Biochemist: The target is the bacterial UPF0237 protein JHK64_04720, or possibly one domain of it: MKAIVTVIGKDRTGIVAKVATKIADLNLNIDDISQTVLDDFFTMMMVVSSSKQMDFALLRQELSDYGKEINVSIKIQSTTIFESMHHL

The starting design is an 82-residue minibinder: SSANKKPKSELISIATKILQADSAGEIDRVIDENLSDEQARILRRALRRLAARYRSERSEARRAVRIFRDLVRAMARHFLAN

Predicted starting complex, target first:
Amino acid sequence: MKAIVTVIGKDRTGIVAKVATKIADLNLNIDDISQTVLDDFFTMMMVVSSSKQMDFALLRQELSDYGKEINVSIKIQSTTIFESMHHL
Amino acid sequence: SSANKKPKSELISIATKILQADSAGEIDRVIDENLSDEQARILRRALRRLAARYRSERSEARRAVRIFRDLVRAMARHFLAN
Repeated sequence: MKAIVTVIGKDRTGIVAKVATKIADLNLNIDDISQTVLDDFFTMMMVVSSSKQMDFALLRQELSDYGKEINVSIKIQSTTIFESMHHL
Repeated sequence: SSANKKPKSELISIATKILQADSAGEIDRVIDENLSDEQARILRRALRRLAARYRSERSEARRAVRIFRDLVRAMARHFLAN
């Protein structure tokens, strides 16, 4: 199963390493990382995967709480939100 | 149009809400609640163009990441004040 983890923050020092470590602790693989920087803000989007079913409510809570701890916004999202985007 | 410019902080807030939405419906609401009618038309047109651009990408997750990456860049081009 695959999902997207988005990280948005002002200071990216060490954030990639910290988030990647947290994702590994949650037993997820990182399959892809993409970043875009806007002035002194960055967005980072990661494709994550697991061979097991994902508990999105638990993962969302864990990642959101961790984001608050390290002063970034972190959210996990289903890939299915994009299946209908071409109909917008 | 340069007439549709926004302060950086407002643009980042809108982009965050879009990037972290849980559904297409939520994206529609963010657009309607935070953008003028003209800005909403520009952004929805950009979304349609990006969806078409990445239609051949077989990975749903990679397609989504590419669309959002390019959408953030498009928002900056169209709406970021100097």

Where do they meet?

Structural biologist: Binder helices 1 and 4 lie against the target's strands, covering Ile4, Ile8, Leu38, Phe41 and Met45, with target Phe82 and Met85 on a helix alongside. Charged target residues, including Asp32, Asp39, Asp40 and Lys75, border this greasy surface. All structures and binding outcomes here come from computation, not measurement. Each step changes the binder and is compared with the parent, the best design so far.

Biochemist: What do p.Lys8Pro, p.Ala21Leu and p.Arg62Glu do?

Structural biologist: Predicted affinity decreases sharply, and no reliable complex emerges. Proline removes the charge that pairs with target Asp39 and Asp40 and may distort helix 1, while Glu62 could repel target Asp32. Either is a plausible cause.

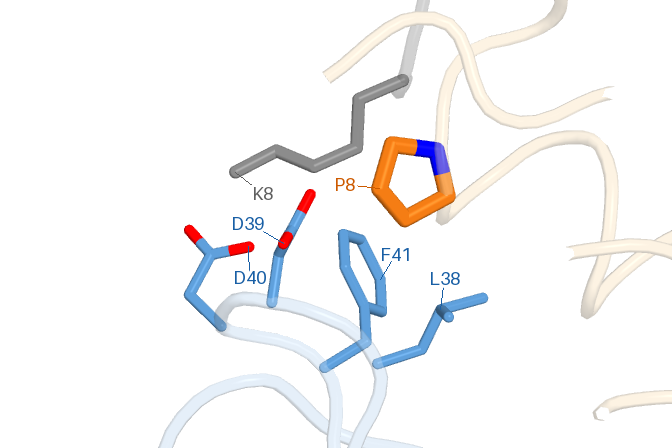
The p.Lys8Pro change near target Leu38, Asp39, Asp40 and Phe41, with the old side chain gray, the new one orange and target residues blue. These views use one predicted model apiece and draw its polar contacts as dashes; some don't hold up in repeat predictions, and the text doesn't count them.

Biochemist: And p.Thr16Phe with p.Arg69Trp?

Structural biologist: The pair is predicted to be very harmful, leaving the binder's placement uncertain. Thr16 rests on target Ile8, and Arg69 grazes target Ser34, Thr36 and Met45. The rings may not fit against those strands.

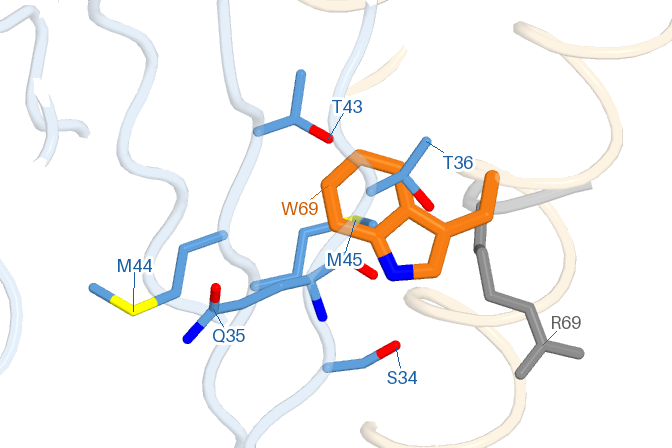
The p.Arg69Trp variant laid onto the parent's pose, near target Ser34, Thr36 and Met45.

Biochemist: What about p.Ser2Glu, p.Ser9Glu and p.Ser59Asp?

Structural biologist: The predicted effect is positive, and this becomes the parent. None of the serines holds a steady contact, nor does either glutamate, but Asp59 forms a salt bridge with target Lys2. That is the likeliest contribution, though it isn't isolated.

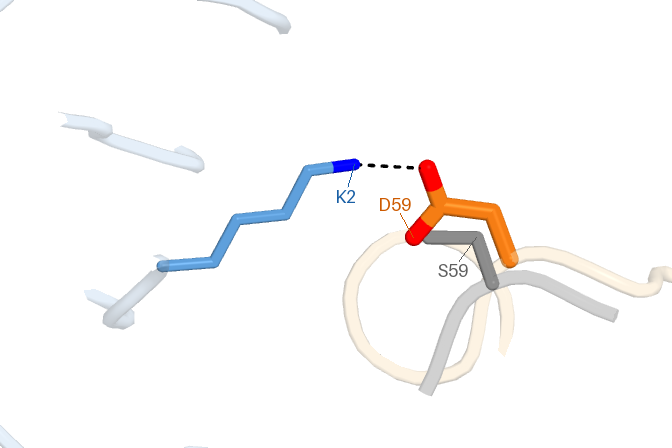
The p.Ser59Asp change beside target Lys2.

Biochemist: How do p.Ile12Leu, p.Arg66Leu and p.Arg69Leu fare?

Structural biologist: They are computed to be unfavorable. Leu12 keeps the contact with target Phe41, Leu66 has no steady partner, and Leu69 settles against target Ser34, Gln35, Thr36 and Met45. That patch is largely polar and may reward leucine little. Binder Gln20 also loses a hydrogen bond to target Thr6.

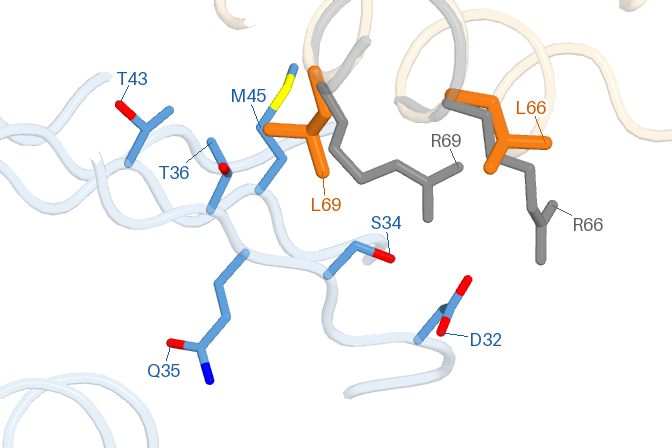
The p.Arg69Leu and p.Arg66Leu changes near target Asp32, Ser34, Thr36 and Met45.

Biochemist: Take p.Arg62Gln with p.Phe68Leu.

Structural biologist: Predicted affinity decreases. Arg62 forms a salt bridge with target Asp32 in this parent, and neutral glutamine offers only a hydrogen bond. Leu68 keeps target Met45 and Phe82 but no longer reaches Met85. Either loss could matter.

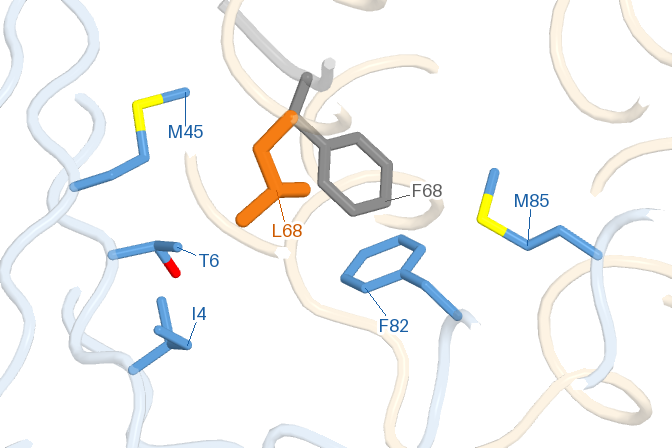
The p.Phe68Leu change near target Met45, Phe82 and Met85.

Biochemist: What comes of p.Leu19Phe, p.Asp22Asn and p.Ala76Asp?

Structural biologist: The predicted effect is strongly negative, with no dependable binding arrangement. Phenylalanine may crowd the spot where Leu19 meets target Ile8 and Thr43. Asn22 cannot keep the salt bridge to target Lys75, and Asp76 puts a charge near the target's greasy Leu38.

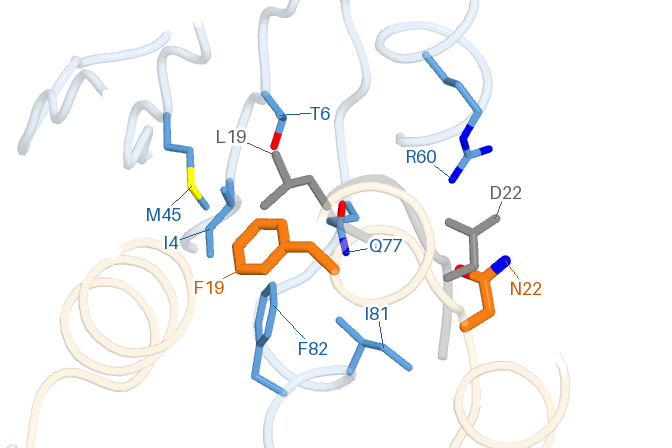
The p.Leu19Phe and p.Asp22Asn changes near target Thr6, Met45, Arg60 and Gln77.

Biochemist: And p.Phe68Lys with p.Ala76Gly?

Structural biologist: That is predicted to be helpful, so both carry forward. Of the ring's target partners, Met45, Phe82 and Met85, lysine keeps only Met45, while Gly76 skims target Leu38 as alanine does. Binder Asp22 gains target Gln77 and Ile81, and Ala24 gains Met85, but hydrogen bonds from Leu19 and Gln20 disappear. The contacts don't clearly explain the gain.

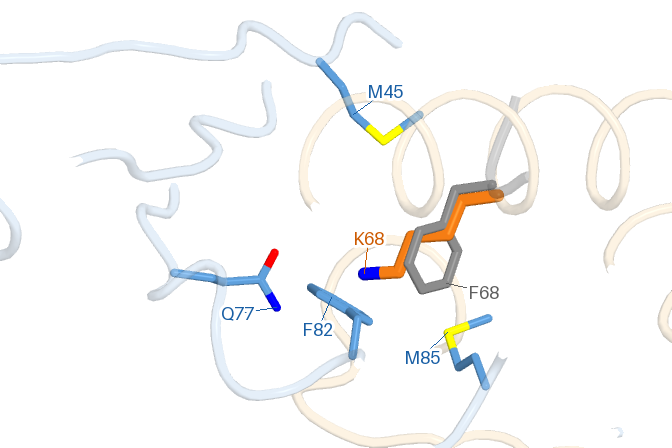
The p.Phe68Lys change near target Met45, Gln77, Phe82 and Met85.

Biochemist: What happens with p.Ala21Gln and p.Arg62Lys?

Structural biologist: Predicted affinity decreases steeply. Gln21 retains the backbone hydrogen bond to target Gln77. Lys62, however, loses arginine's salt bridge with target Asp32 and its hydrogen bond to the Asp31 backbone. Charge alone seems insufficient, perhaps because arginine reaches farther and donates more hydrogen bonds.

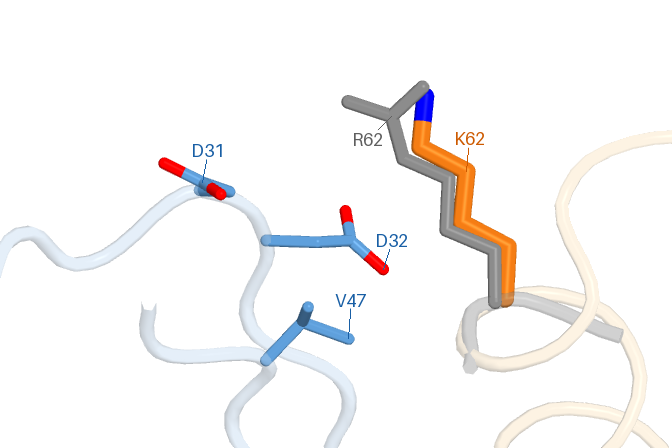
The p.Arg62Lys change near target Asp31, Asp32 and Val47.

Biochemist: Consider p.Leu19Phe, p.Lys68Gln and p.Arg69His.

Structural biologist: The set is computed to be highly unfavorable, and the model cannot place the binder with confidence. In the parent, Leu19 touches target Ile8, Thr43 and Met45, Lys68 touches Met45, and Arg69 touches Thr36. The recurrence of Phe19 suggests crowding, though the other changes could share the blame.

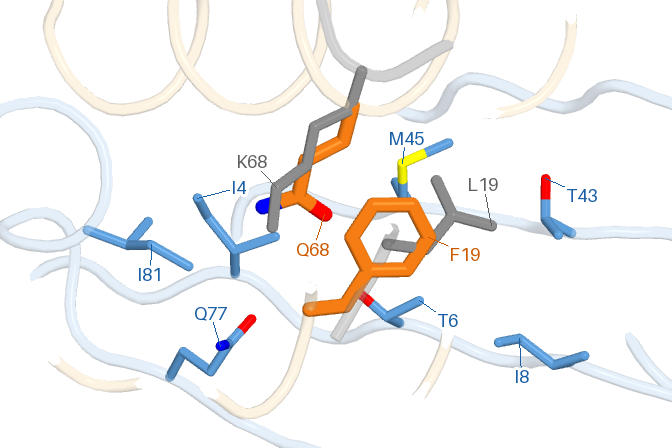
The p.Leu19Phe and p.Lys68Gln changes near target Ile8, Thr43, Met45 and Gln77.

Biochemist: What about p.Lys8Arg, p.Leu19Val and p.Leu80Trp?

Structural biologist: Together they are predicted to be harmful. Val19 keeps leucine's partners and adds target Thr6, and Trp80 adds target Leu38. But Arg8 pairs with target Asp39 alone, dropping Asp40, and binder Arg62 loses its bridge to Asp32. The extra packing apparently doesn't compensate.

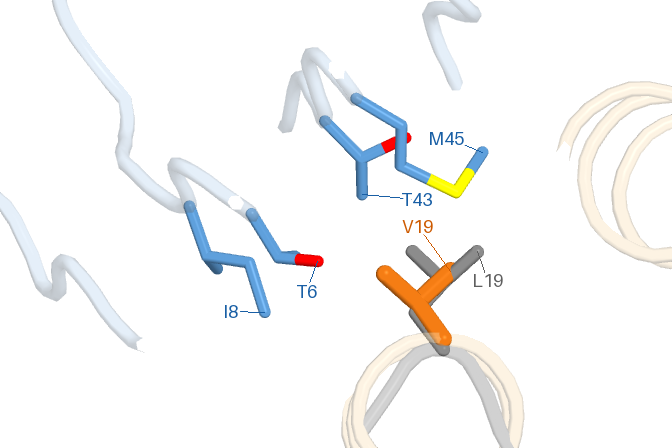
The p.Leu19Val change near target Thr6, Ile8, Thr43 and Met45.

Biochemist: And p.Ala21Met with p.Arg63Lys?

Structural biologist: The predicted effect is negative. Met21 loses the backbone hydrogen bond to target Gln77, as neighboring Asp22 loses its own bond to that residue, so the loop may have shifted. Lys63 gives up only a glancing contact with target His86.

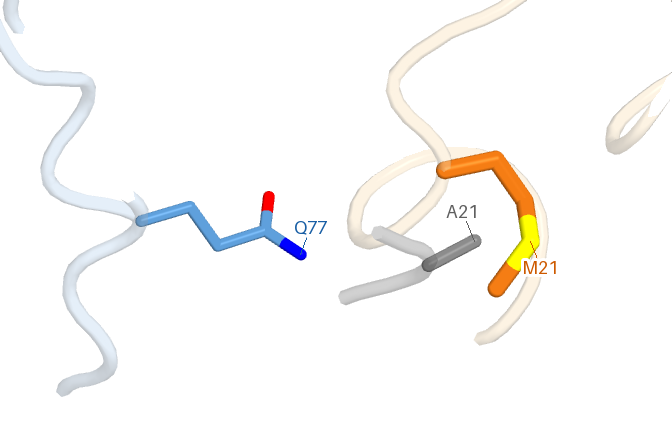
The p.Ala21Met change beside target Gln77.

Biochemist: How about p.Asp28Ala with p.Arg58Pro?

Structural biologist: They are predicted to be harmless but no real help, so the parent stays. Neither position steadily touches the target before or after, which fits an essentially neutral result.

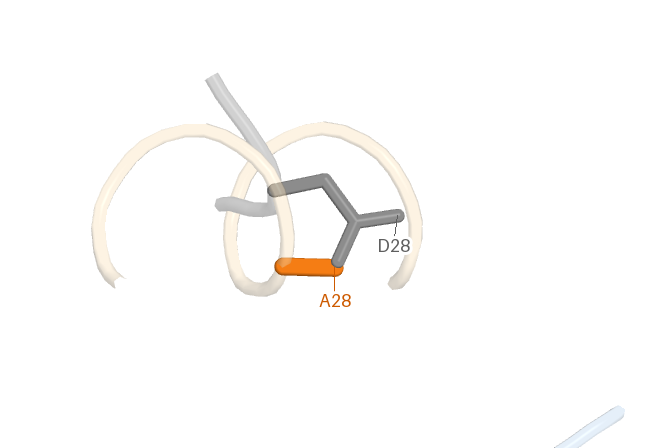
The p.Asp28Ala change, with no target residue close enough to draw.

Biochemist: What do p.Ile12Ser, p.Arg62Tyr and p.Arg73Asn give?

Structural biologist: A decrease in predicted affinity. Ser12 still touches target Phe41 but offers less greasy surface. Tyr62 lies against target Asp32 and Val47 without a salt bridge. Asn73 keeps a hydrogen bond to target Thr36 but loses the one to the Gln35 backbone. Each could weaken the hold.

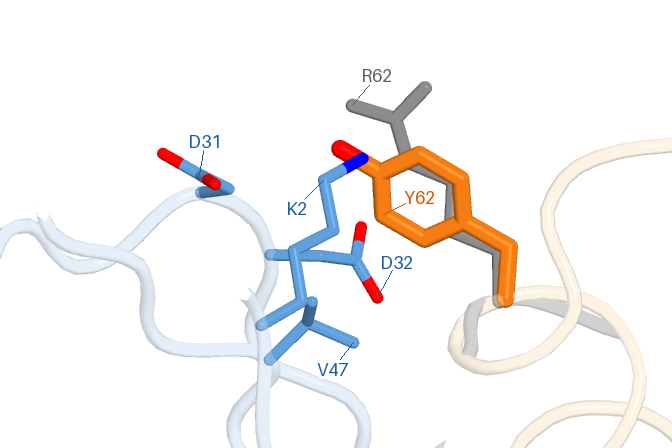
The p.Arg62Tyr change near target Asp31, Asp32 and Val47.

Biochemist: And p.Ile12Tyr with p.Gln20Leu?

Structural biologist: This step is computed to be favorable and gives a new parent. Tyr12 stays against target Phe41 and adds hydrogen bonds to Asp40 and the Leu38 backbone, a setting that suits a ring with a polar tip. Leu20 trades glutamine's hydrogen bond to target Ser73 for packing on Thr6 and Ile8, and its backbone bonds to Lys75 as well as Gln77. Binder Glu9 also pairs with target Lys10. The credit can't be divided between the changes.

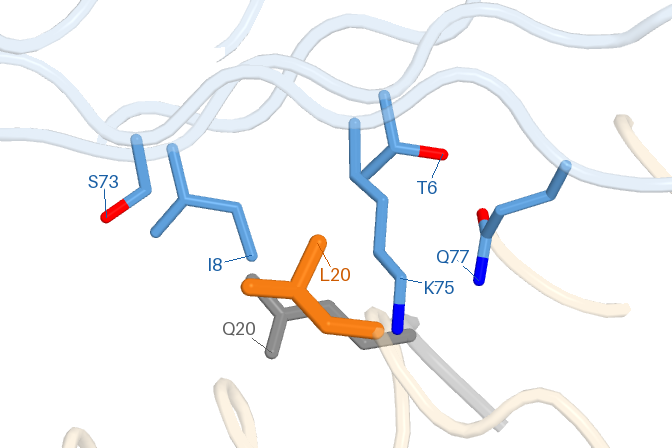
The p.Gln20Leu change near target Thr6, Ile8, Ser73, Lys75 and Gln77.

Biochemist: What of p.Ala21Val with p.Asp22Glu?

Structural biologist: Predicted affinity decreases. Val21 preserves the backbone bond to target Gln77. Asp22 bridges target Arg60 and Lys75, whereas Glu22 keeps only Lys75, so the shorter acid may fit better there.

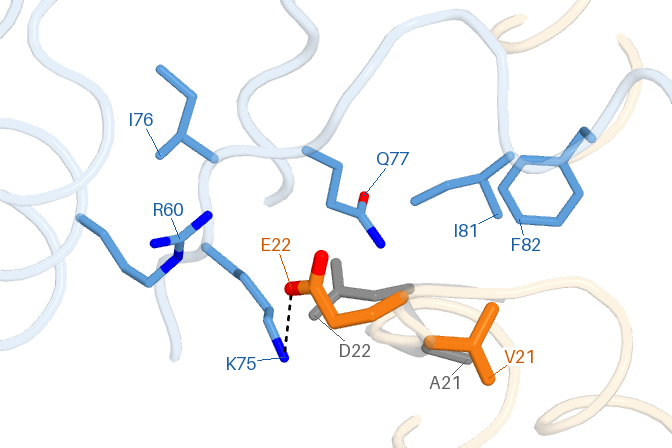
The p.Asp22Glu and p.Ala21Val changes near target Arg60, Lys75 and Gln77.

Biochemist: And p.Ile27Thr with p.Ile67Thr?

Structural biologist: The pair is predicted to be harmful. The isoleucines lean on target Met85 and Phe82, respectively. Thr27 hardly reaches Met85, and Thr67 hydrogen-bonds to target His86 instead of covering Phe82. Those hydrophobic residues probably prefer nonpolar partners.

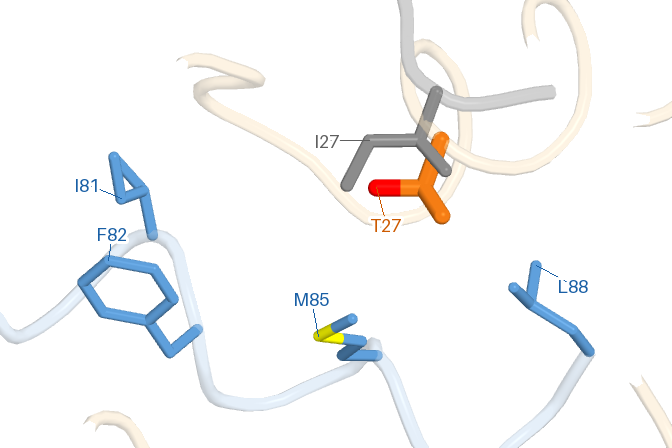
The p.Ile27Thr change near target Ile81, Phe82, Met85 and Leu88.

Biochemist: How do p.Leu11Tyr and p.Gly76Trp fare?

Structural biologist: Their predicted effect is negative. Tyr11 loses leucine's faint contact with target Leu38. Trp76 presses on target Leu38 and Asp39, but binder Tyr12 loses its bond to the Leu38 backbone and Val72 leaves target Thr36. The bulk may displace its neighbors.

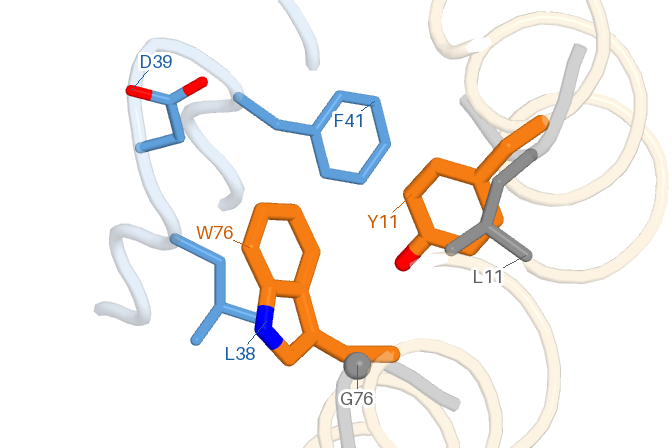
The p.Gly76Trp and p.Leu11Tyr changes near target Leu38, Asp39 and Phe41.

Biochemist: Which design comes out best?

Structural biologist: The one carrying p.Ser2Glu, p.Ser9Glu, p.Ile12Tyr, p.Gln20Leu, p.Ser59Asp, p.Phe68Lys and p.Ala76Gly. Its predicted affinity increases greatly over the start, and its interface is modelled with confidence. Its sequence is: SEANKKPKEELYSIATKILLADSAGEIDRVIDENLSDEQARILRRALRRLAARYRSERDEARRAVRIKRDLVRAMGRHFLAN

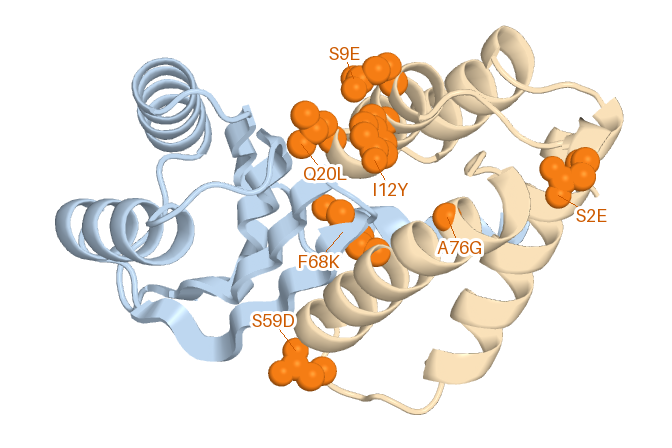
The whole final complex, with the target pale blue, the binder pale orange and side chains that differ from the start as orange spheres.

Biochemist: So what does this target want from a binder?

Structural biologist: The predictions favor a mostly nonpolar center with matched charges around it, although no change is tested alone. On the binder, Leu19 and Leu20 cover target Ile8, Val65 covers Ile4 and Met45, and Ile27 and Ile67 cover Met85 and Phe82. Tyr12 combines packing on target Phe41 with hydrogen bonds. In the best design, Lys68 likewise lies along target Met45 and Phe82 while bonding to Thr6 and Gln77.

At the rim, the predictions favor binder Lys8 facing target Asp39 and Asp40, Asp22 facing Arg60 and Lys75, Asp59 facing Lys2, and Arg62 facing Asp32. Binder residues 19 to 21 hold target Gln77 through their backbone.

Biochemist: And what should be avoided?

Structural biologist: Every step that replaces binder Arg62 or Arg69, or enlarges Ala21, is predicted to be harmful. The predictions also disfavor designs with aromatic rings at binder positions 16, 19 or 76, or threonines at 27 and 67. Even conservative swaps deserve caution where they break a salt bridge, since added packing elsewhere is often not enough to restore predicted affinity.